The target was BolA-like protein 3 from Paramecium.

Target sequence: MLRKLFFSFSQDIEKVMADKLTQVLKATKVEVIDTSGGCGSMYRLEIESPEFQGKSKVKQHQMVVDALKAELAGAHGYSIKTNIPK

Starting nanobody, numbered sequentially along the chain: QLQLQESGPGLVKPSETLSLTCTVSGGSVSGSNYQWGWIRQPPGKGLEWIGHIYYGESPTYNPSLENRVTISVDTSKNQFSLKLSSVTAADTAVYYCARGRLTDDGTLLGFTDYRGQGTLVTVSS

Every structure and outcome described here was computed, and none came from a binding measurement.

## Design 1: A tyrosine and two glycines

Y54I in CDR2, with G106Q and G110I in CDR3, made predicted binding much weaker than that of the starting nanobody, the first incumbent. Binder Y54 had rested against target V58, while the glycine backbones had hydrogen-bonded to target H61 and Y78. The variant had no reliable pose. Glycine allows backbone shapes that other residues resist, so CDR3 may have been distorted, though no edit could be singled out.

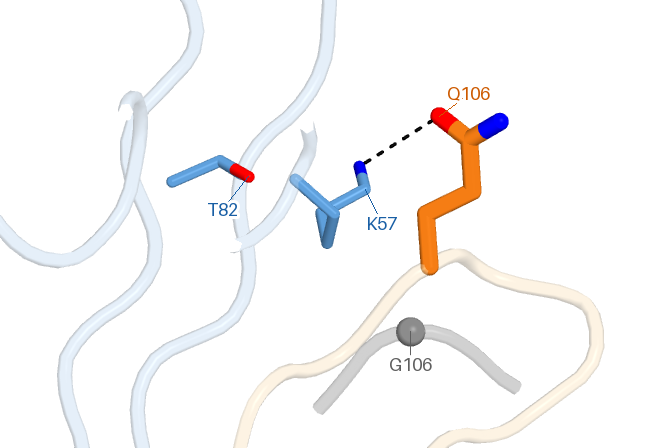
G106Q near target K57 and T82, with the old side chain in gray, the new one in orange and target residues in blue. The close-ups each come from a single predicted structure, whose polar contacts are dashed; the text counts only contacts that most of the models share.

## Design 2: CDR1 and CDR2

Q35Y, Y54F and T60S were together predicted to weaken binding. Binder Q35 had hydrogen-bonded to target Y78, and binder T60 to target Q62 and D66. Although Y54F removed only a hydroxyl and T60S only a methyl, Q35Y added a bulky ring, and the combination could not be placed confidently on the target.

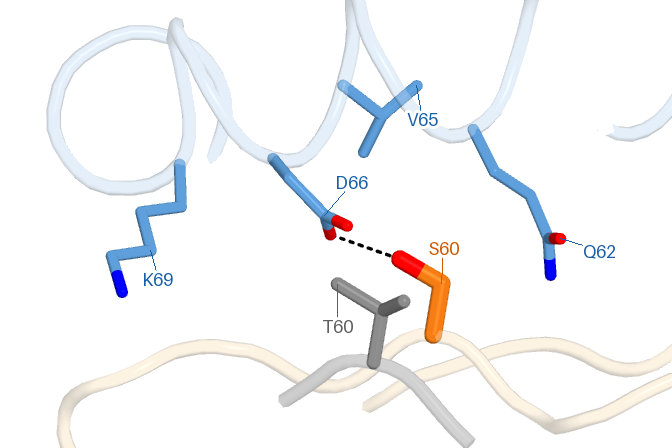
T60S beside target Q62, V65, D66 and K69.

## Design 3: A methyl at position 110

G110A left predicted binding about the same. Alanine kept the backbone hydrogen bond to target Y78 and also packed against that residue, while binder F111 gained contact with target H76. However, binder Q35 and L108 lost their contacts with Y78, and binder T107 lost target S79. Gains and losses may have cancelled, and the edit was not kept.

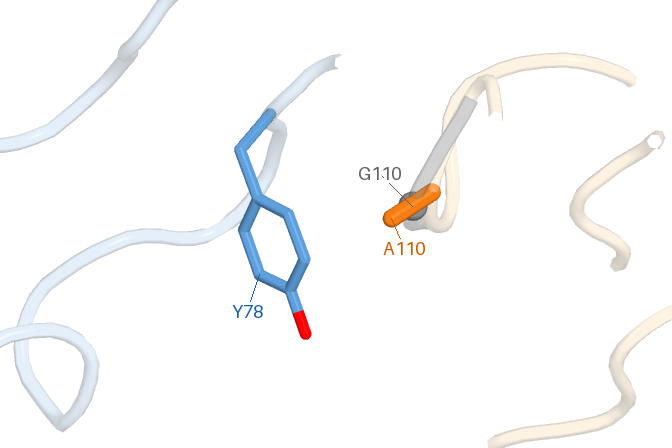
G110A next to target Y78.

## Design 4: A ring at position 106

G106F alone was predicted to weaken binding. The glycine backbone had hydrogen-bonded to target H61, and with phenylalanine no dependable pose emerged. This part of CDR3 probably needed either the small size or the flexibility of glycine.

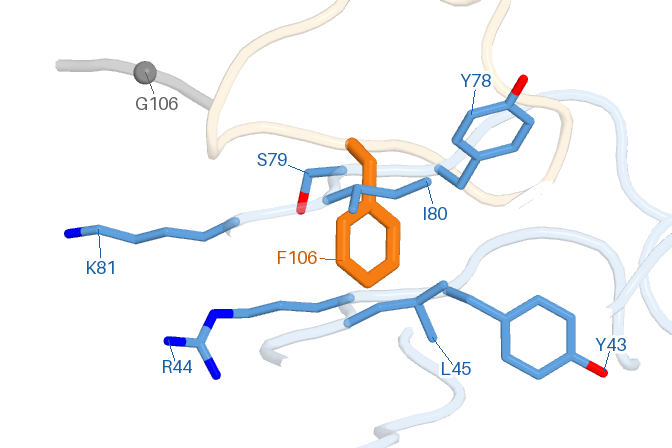
G106F laid onto the incumbent's pose, near target Y43 to L45 and Y78 to K81.

## Design 5: CDR2 and CDR3

With Y54H, T60R and L108V, predicted binding was much weaker. Binder L108 had nestled against target H61, Y78 and I80 while pairing its backbone with I80. Valine may have been too short there, or arginine at binder position 60 may have sat poorly beside the positive target K69. Without a trustworthy pose, both explanations remained guesses.

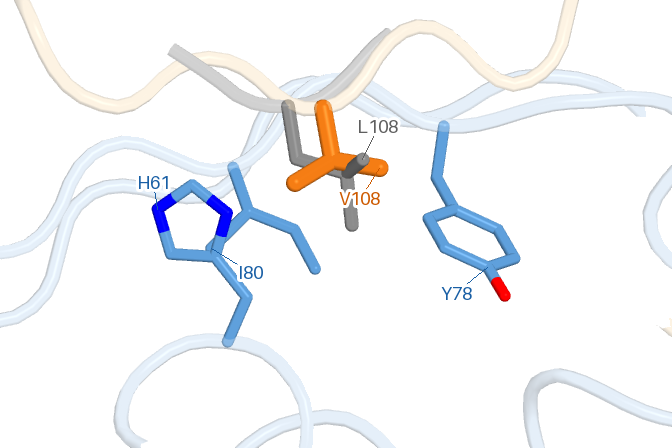
L108V among target H61, Y78 and I80.

## Design 6: A larger ring in CDR2

Y61W made no appreciable difference to predicted binding and was not carried forward. Tyrosine and tryptophan both merely grazed target K69, so the larger ring apparently found no extra surface to cover.

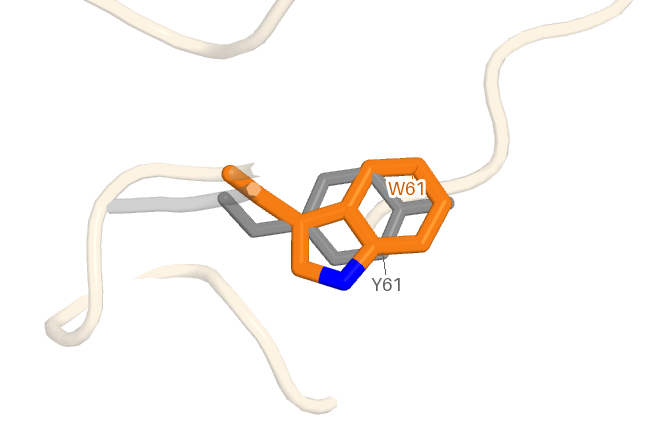
Y61W, with no target residue close enough to be drawn.

## Design 7: Neighbours in CDR3

G106E, T107Y and L108T were predicted to weaken binding greatly. In the incumbent, this stretch had met target H61 and run along the strand bearing Y78, S79 and I80. The variant found no convincing pose, plausibly because it gave up both a flexible glycine and a well-packed hydrophobic leucine.

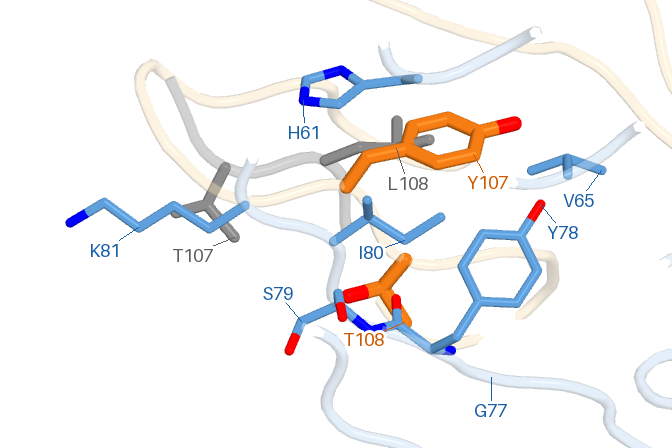
L108T and T107Y laid onto the incumbent's pose, near target H61, V65 and G77 to K81.

## Design 8: Hydrophobic replacements

After Q35V, L108F and F111L, predicted binding was essentially unchanged, and the incumbent stayed. All three positions lost contact with target Y78, and hydrogen bonds from binder G106 and R115 also disappeared. Binder F108 still lay against target H61 and kept the backbone bond to I80. The contacts did not explain why these losses cost so little.

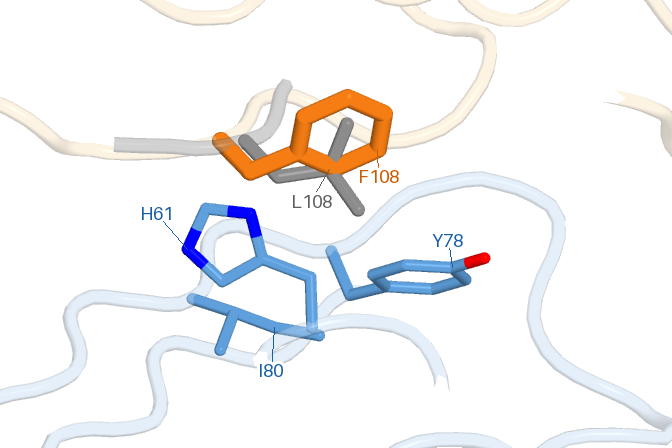
L108F beside target H61, Y78 and I80.

## Design 9: A charge in CDR3

D105S left predicted binding roughly where it was and was set aside. The aspartate had only brushed target K81, and serine made no lasting contact. Despite their opposite charges, the aspartate and lysine seemed to have gained little from each other.

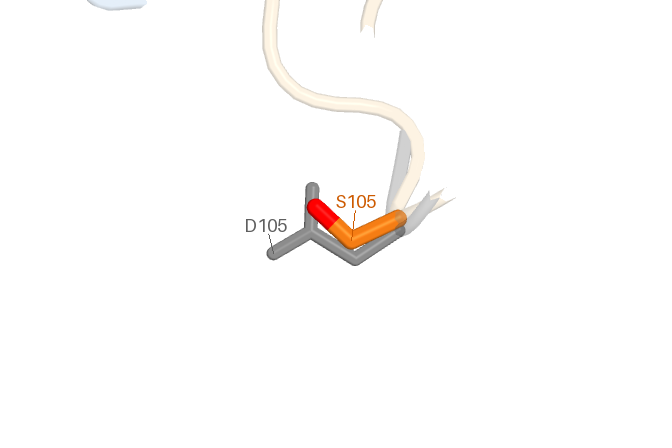
D105S, with no target residue near enough to show.

## Design 10: An edit in each CDR

Predicted binding was weaker with Q35R, Y61V and F111M. Binder Q35 and F111 had both engaged target Y78, whereas binder Y61 had hardly reached the target. A long, charged arginine may have fitted badly near Y78, but the modelled complex was too uncertain to tell.

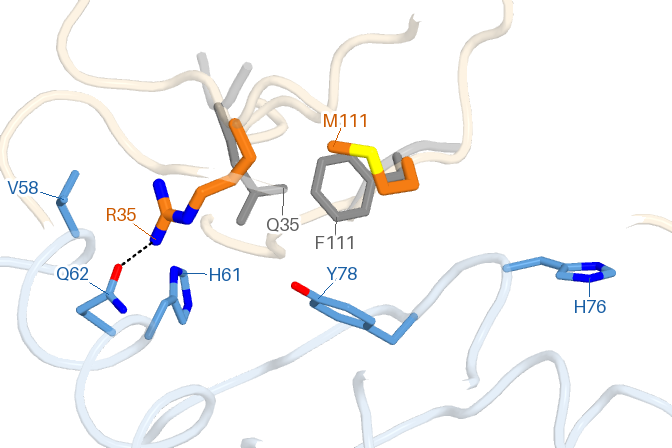
Q35R and F111M with target V58, H61, Q62, H76 and Y78.

## Design 11: Three ring side chains

H52F, Y54L and F111S were predicted to weaken binding. The original rings had covered target V65, V58 and Y78, respectively, and no credible pose was found after their replacement. The edits may have disturbed packing on the target's helix and strand at once.

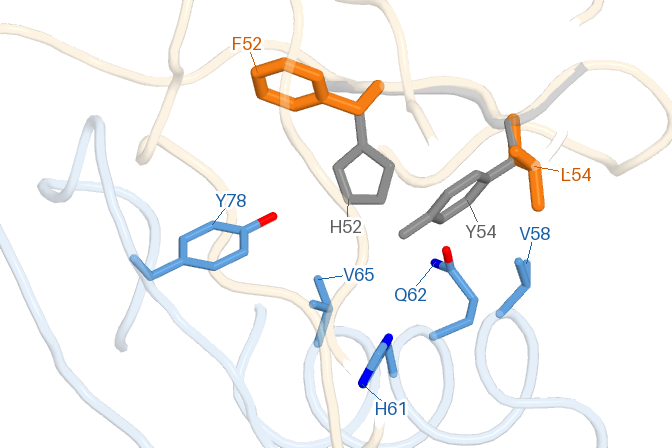
Y54L and H52F laid onto the incumbent's pose, near target V58, H61, Q62, V65 and Y78.

## Design 12: Isoleucine at position 60

T60I was predicted to strengthen binding, and this design became the incumbent. Threonine had hydrogen-bonded to target Q62 and D66 and touched K69. Isoleucine gave up those bonds but packed against all three residues as well as target V65, while binder P63 gained contact with target A70.

Polar side chains have carbon-rich stems that can support hydrophobic packing, and surface hydrogen bonds must compete with water. Covering this face of the helix was therefore probably worth more than the bonds lost.

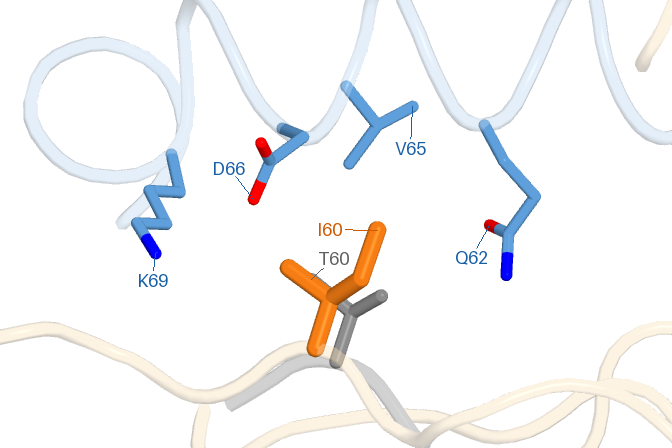
T60I against target Q62, V65, D66 and K69.

## Design 13: Branched side chains and an acid

Adding Q35V, Y54I and Y61D to the new incumbent made predicted binding much weaker. Binder Y54 had spanned target V58 and Q62, and the variant could not be positioned reliably. Since Q35V had been tolerated in design 8, albeit with different partners, suspicion fell more on the lost ring at 54 or the new charge at 61.

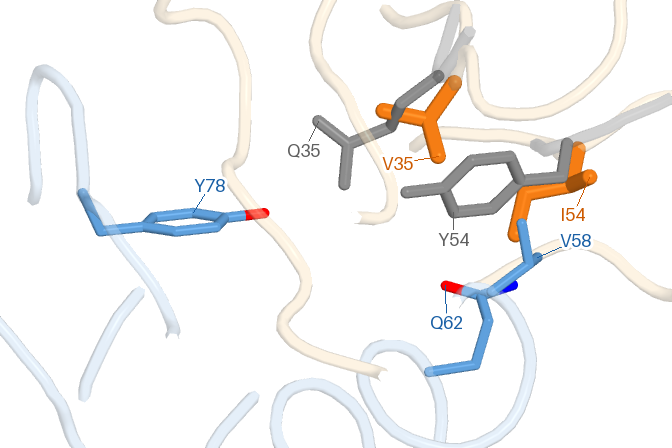
Y54I and Q35V laid onto the incumbent's pose, near target V58, Q62 and Y78.

## Design 14: Tryptophan revisited

Y61W, now alongside T60I, was predicted to weaken binding. Either ring again only skimmed target K69, so the contacts offered no explanation. The contrast with design 6 suggested that an edit's effect could depend on its neighbour.

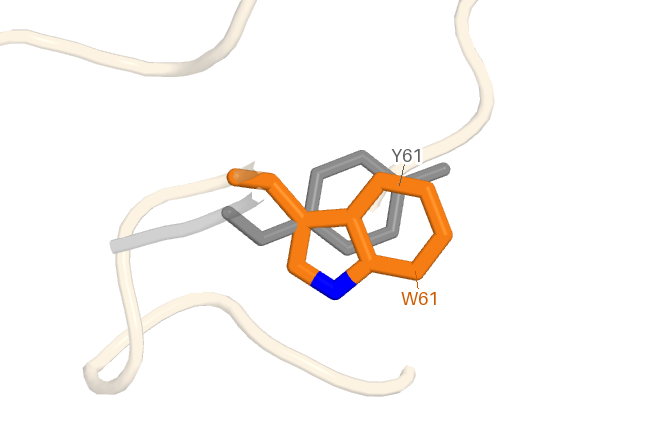
Y61W, again with no target residue close enough to appear.

## Design 15: Positions 58, 102 and 113

With S58K, L102I and D113G, predicted binding was much stronger, and all three edits joined T60I in the incumbent. Binder L102 had leaned on target K57, whereas isoleucine packed against V58 and H61. Binder position 58 still scarcely reached target Q62, but its neighbour E57 gained a salt bridge with target K59. Position 113 had no stable target contact before or after.

The branch close to isoleucine's backbone may have suited the helix better, and the other edits may have adjusted the loops, but their shares could not be separated.

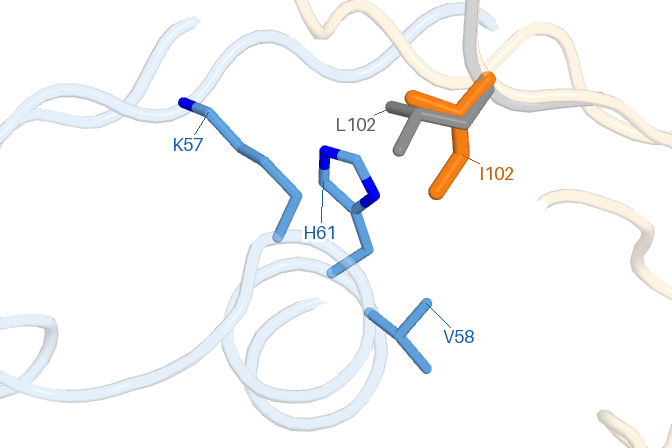
L102I beside target K57, V58 and H61.

## Design 16: Positions 32, 61 and 102

S32R, Y61F and the reversal I102L were predicted to weaken binding sharply. Binder positions 32 and 61 remained at the fringe, near target V58 and K69. Leucine returned to target K57 and abandoned V58 and H61, and a new contact between binder L109 and target S79 did not rescue the design. This supported a role for I102 without isolating it.

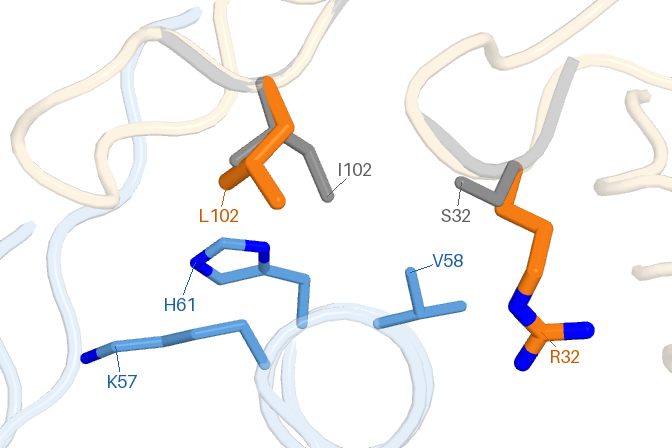
I102L and S32R with target K57, V58 and H61.

## The final incumbent

Design 15 was the best overall. It carried S58K, T60I, L102I and D113G, and its predicted binding was much stronger than that of the starting nanobody.

Final sequence: QLQLQESGPGLVKPSETLSLTCTVSGGSVSGSNYQWGWIRQPPGKGLEWIGHIYYGEKPIYNPSLENRVTISVDTSKNQFSLKLSSVTAADTAVYYCARGRITDDGTLLGFTGYRGQGTLVTVSS

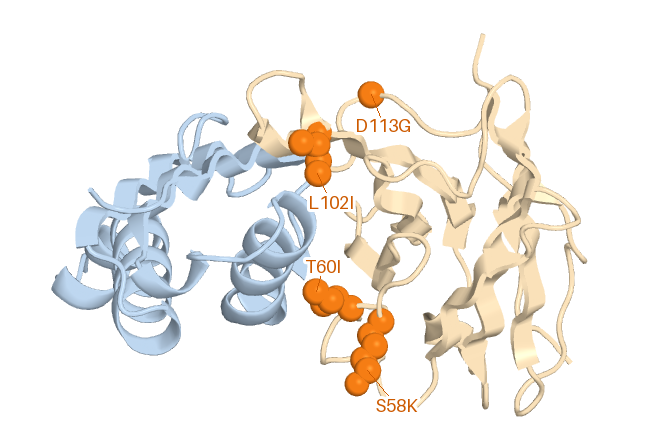
The whole final complex, with the target in pale blue, the binder in pale orange and side chains that differ from the start as orange spheres.

## What this target wanted

Along the target's helical surface, the predictions favored branched hydrophobic side chains: isoleucine at binder position 60, over target Q62, V65, D66 and K69, and probably at 102, over V58 and H61. The rings of binder W49, H52 and Y54 extended this packing, and the acidic binder residues E57 and E66 formed salt bridges with target K59 and K69.

Along the target's strand, they favored backbone pairing from binder positions 108 and 110 to target I80 and Y78. That pairing persisted with a large hydrophobic residue at 108 (leucine or phenylalanine) and a small one at 110 (glycine or alanine).

The predictions argued against bulk at binder G106 and against tryptophan at 61 beside I60. They also favored keeping binder Y54, since every design that replaced it fared worse, although always in company with other edits.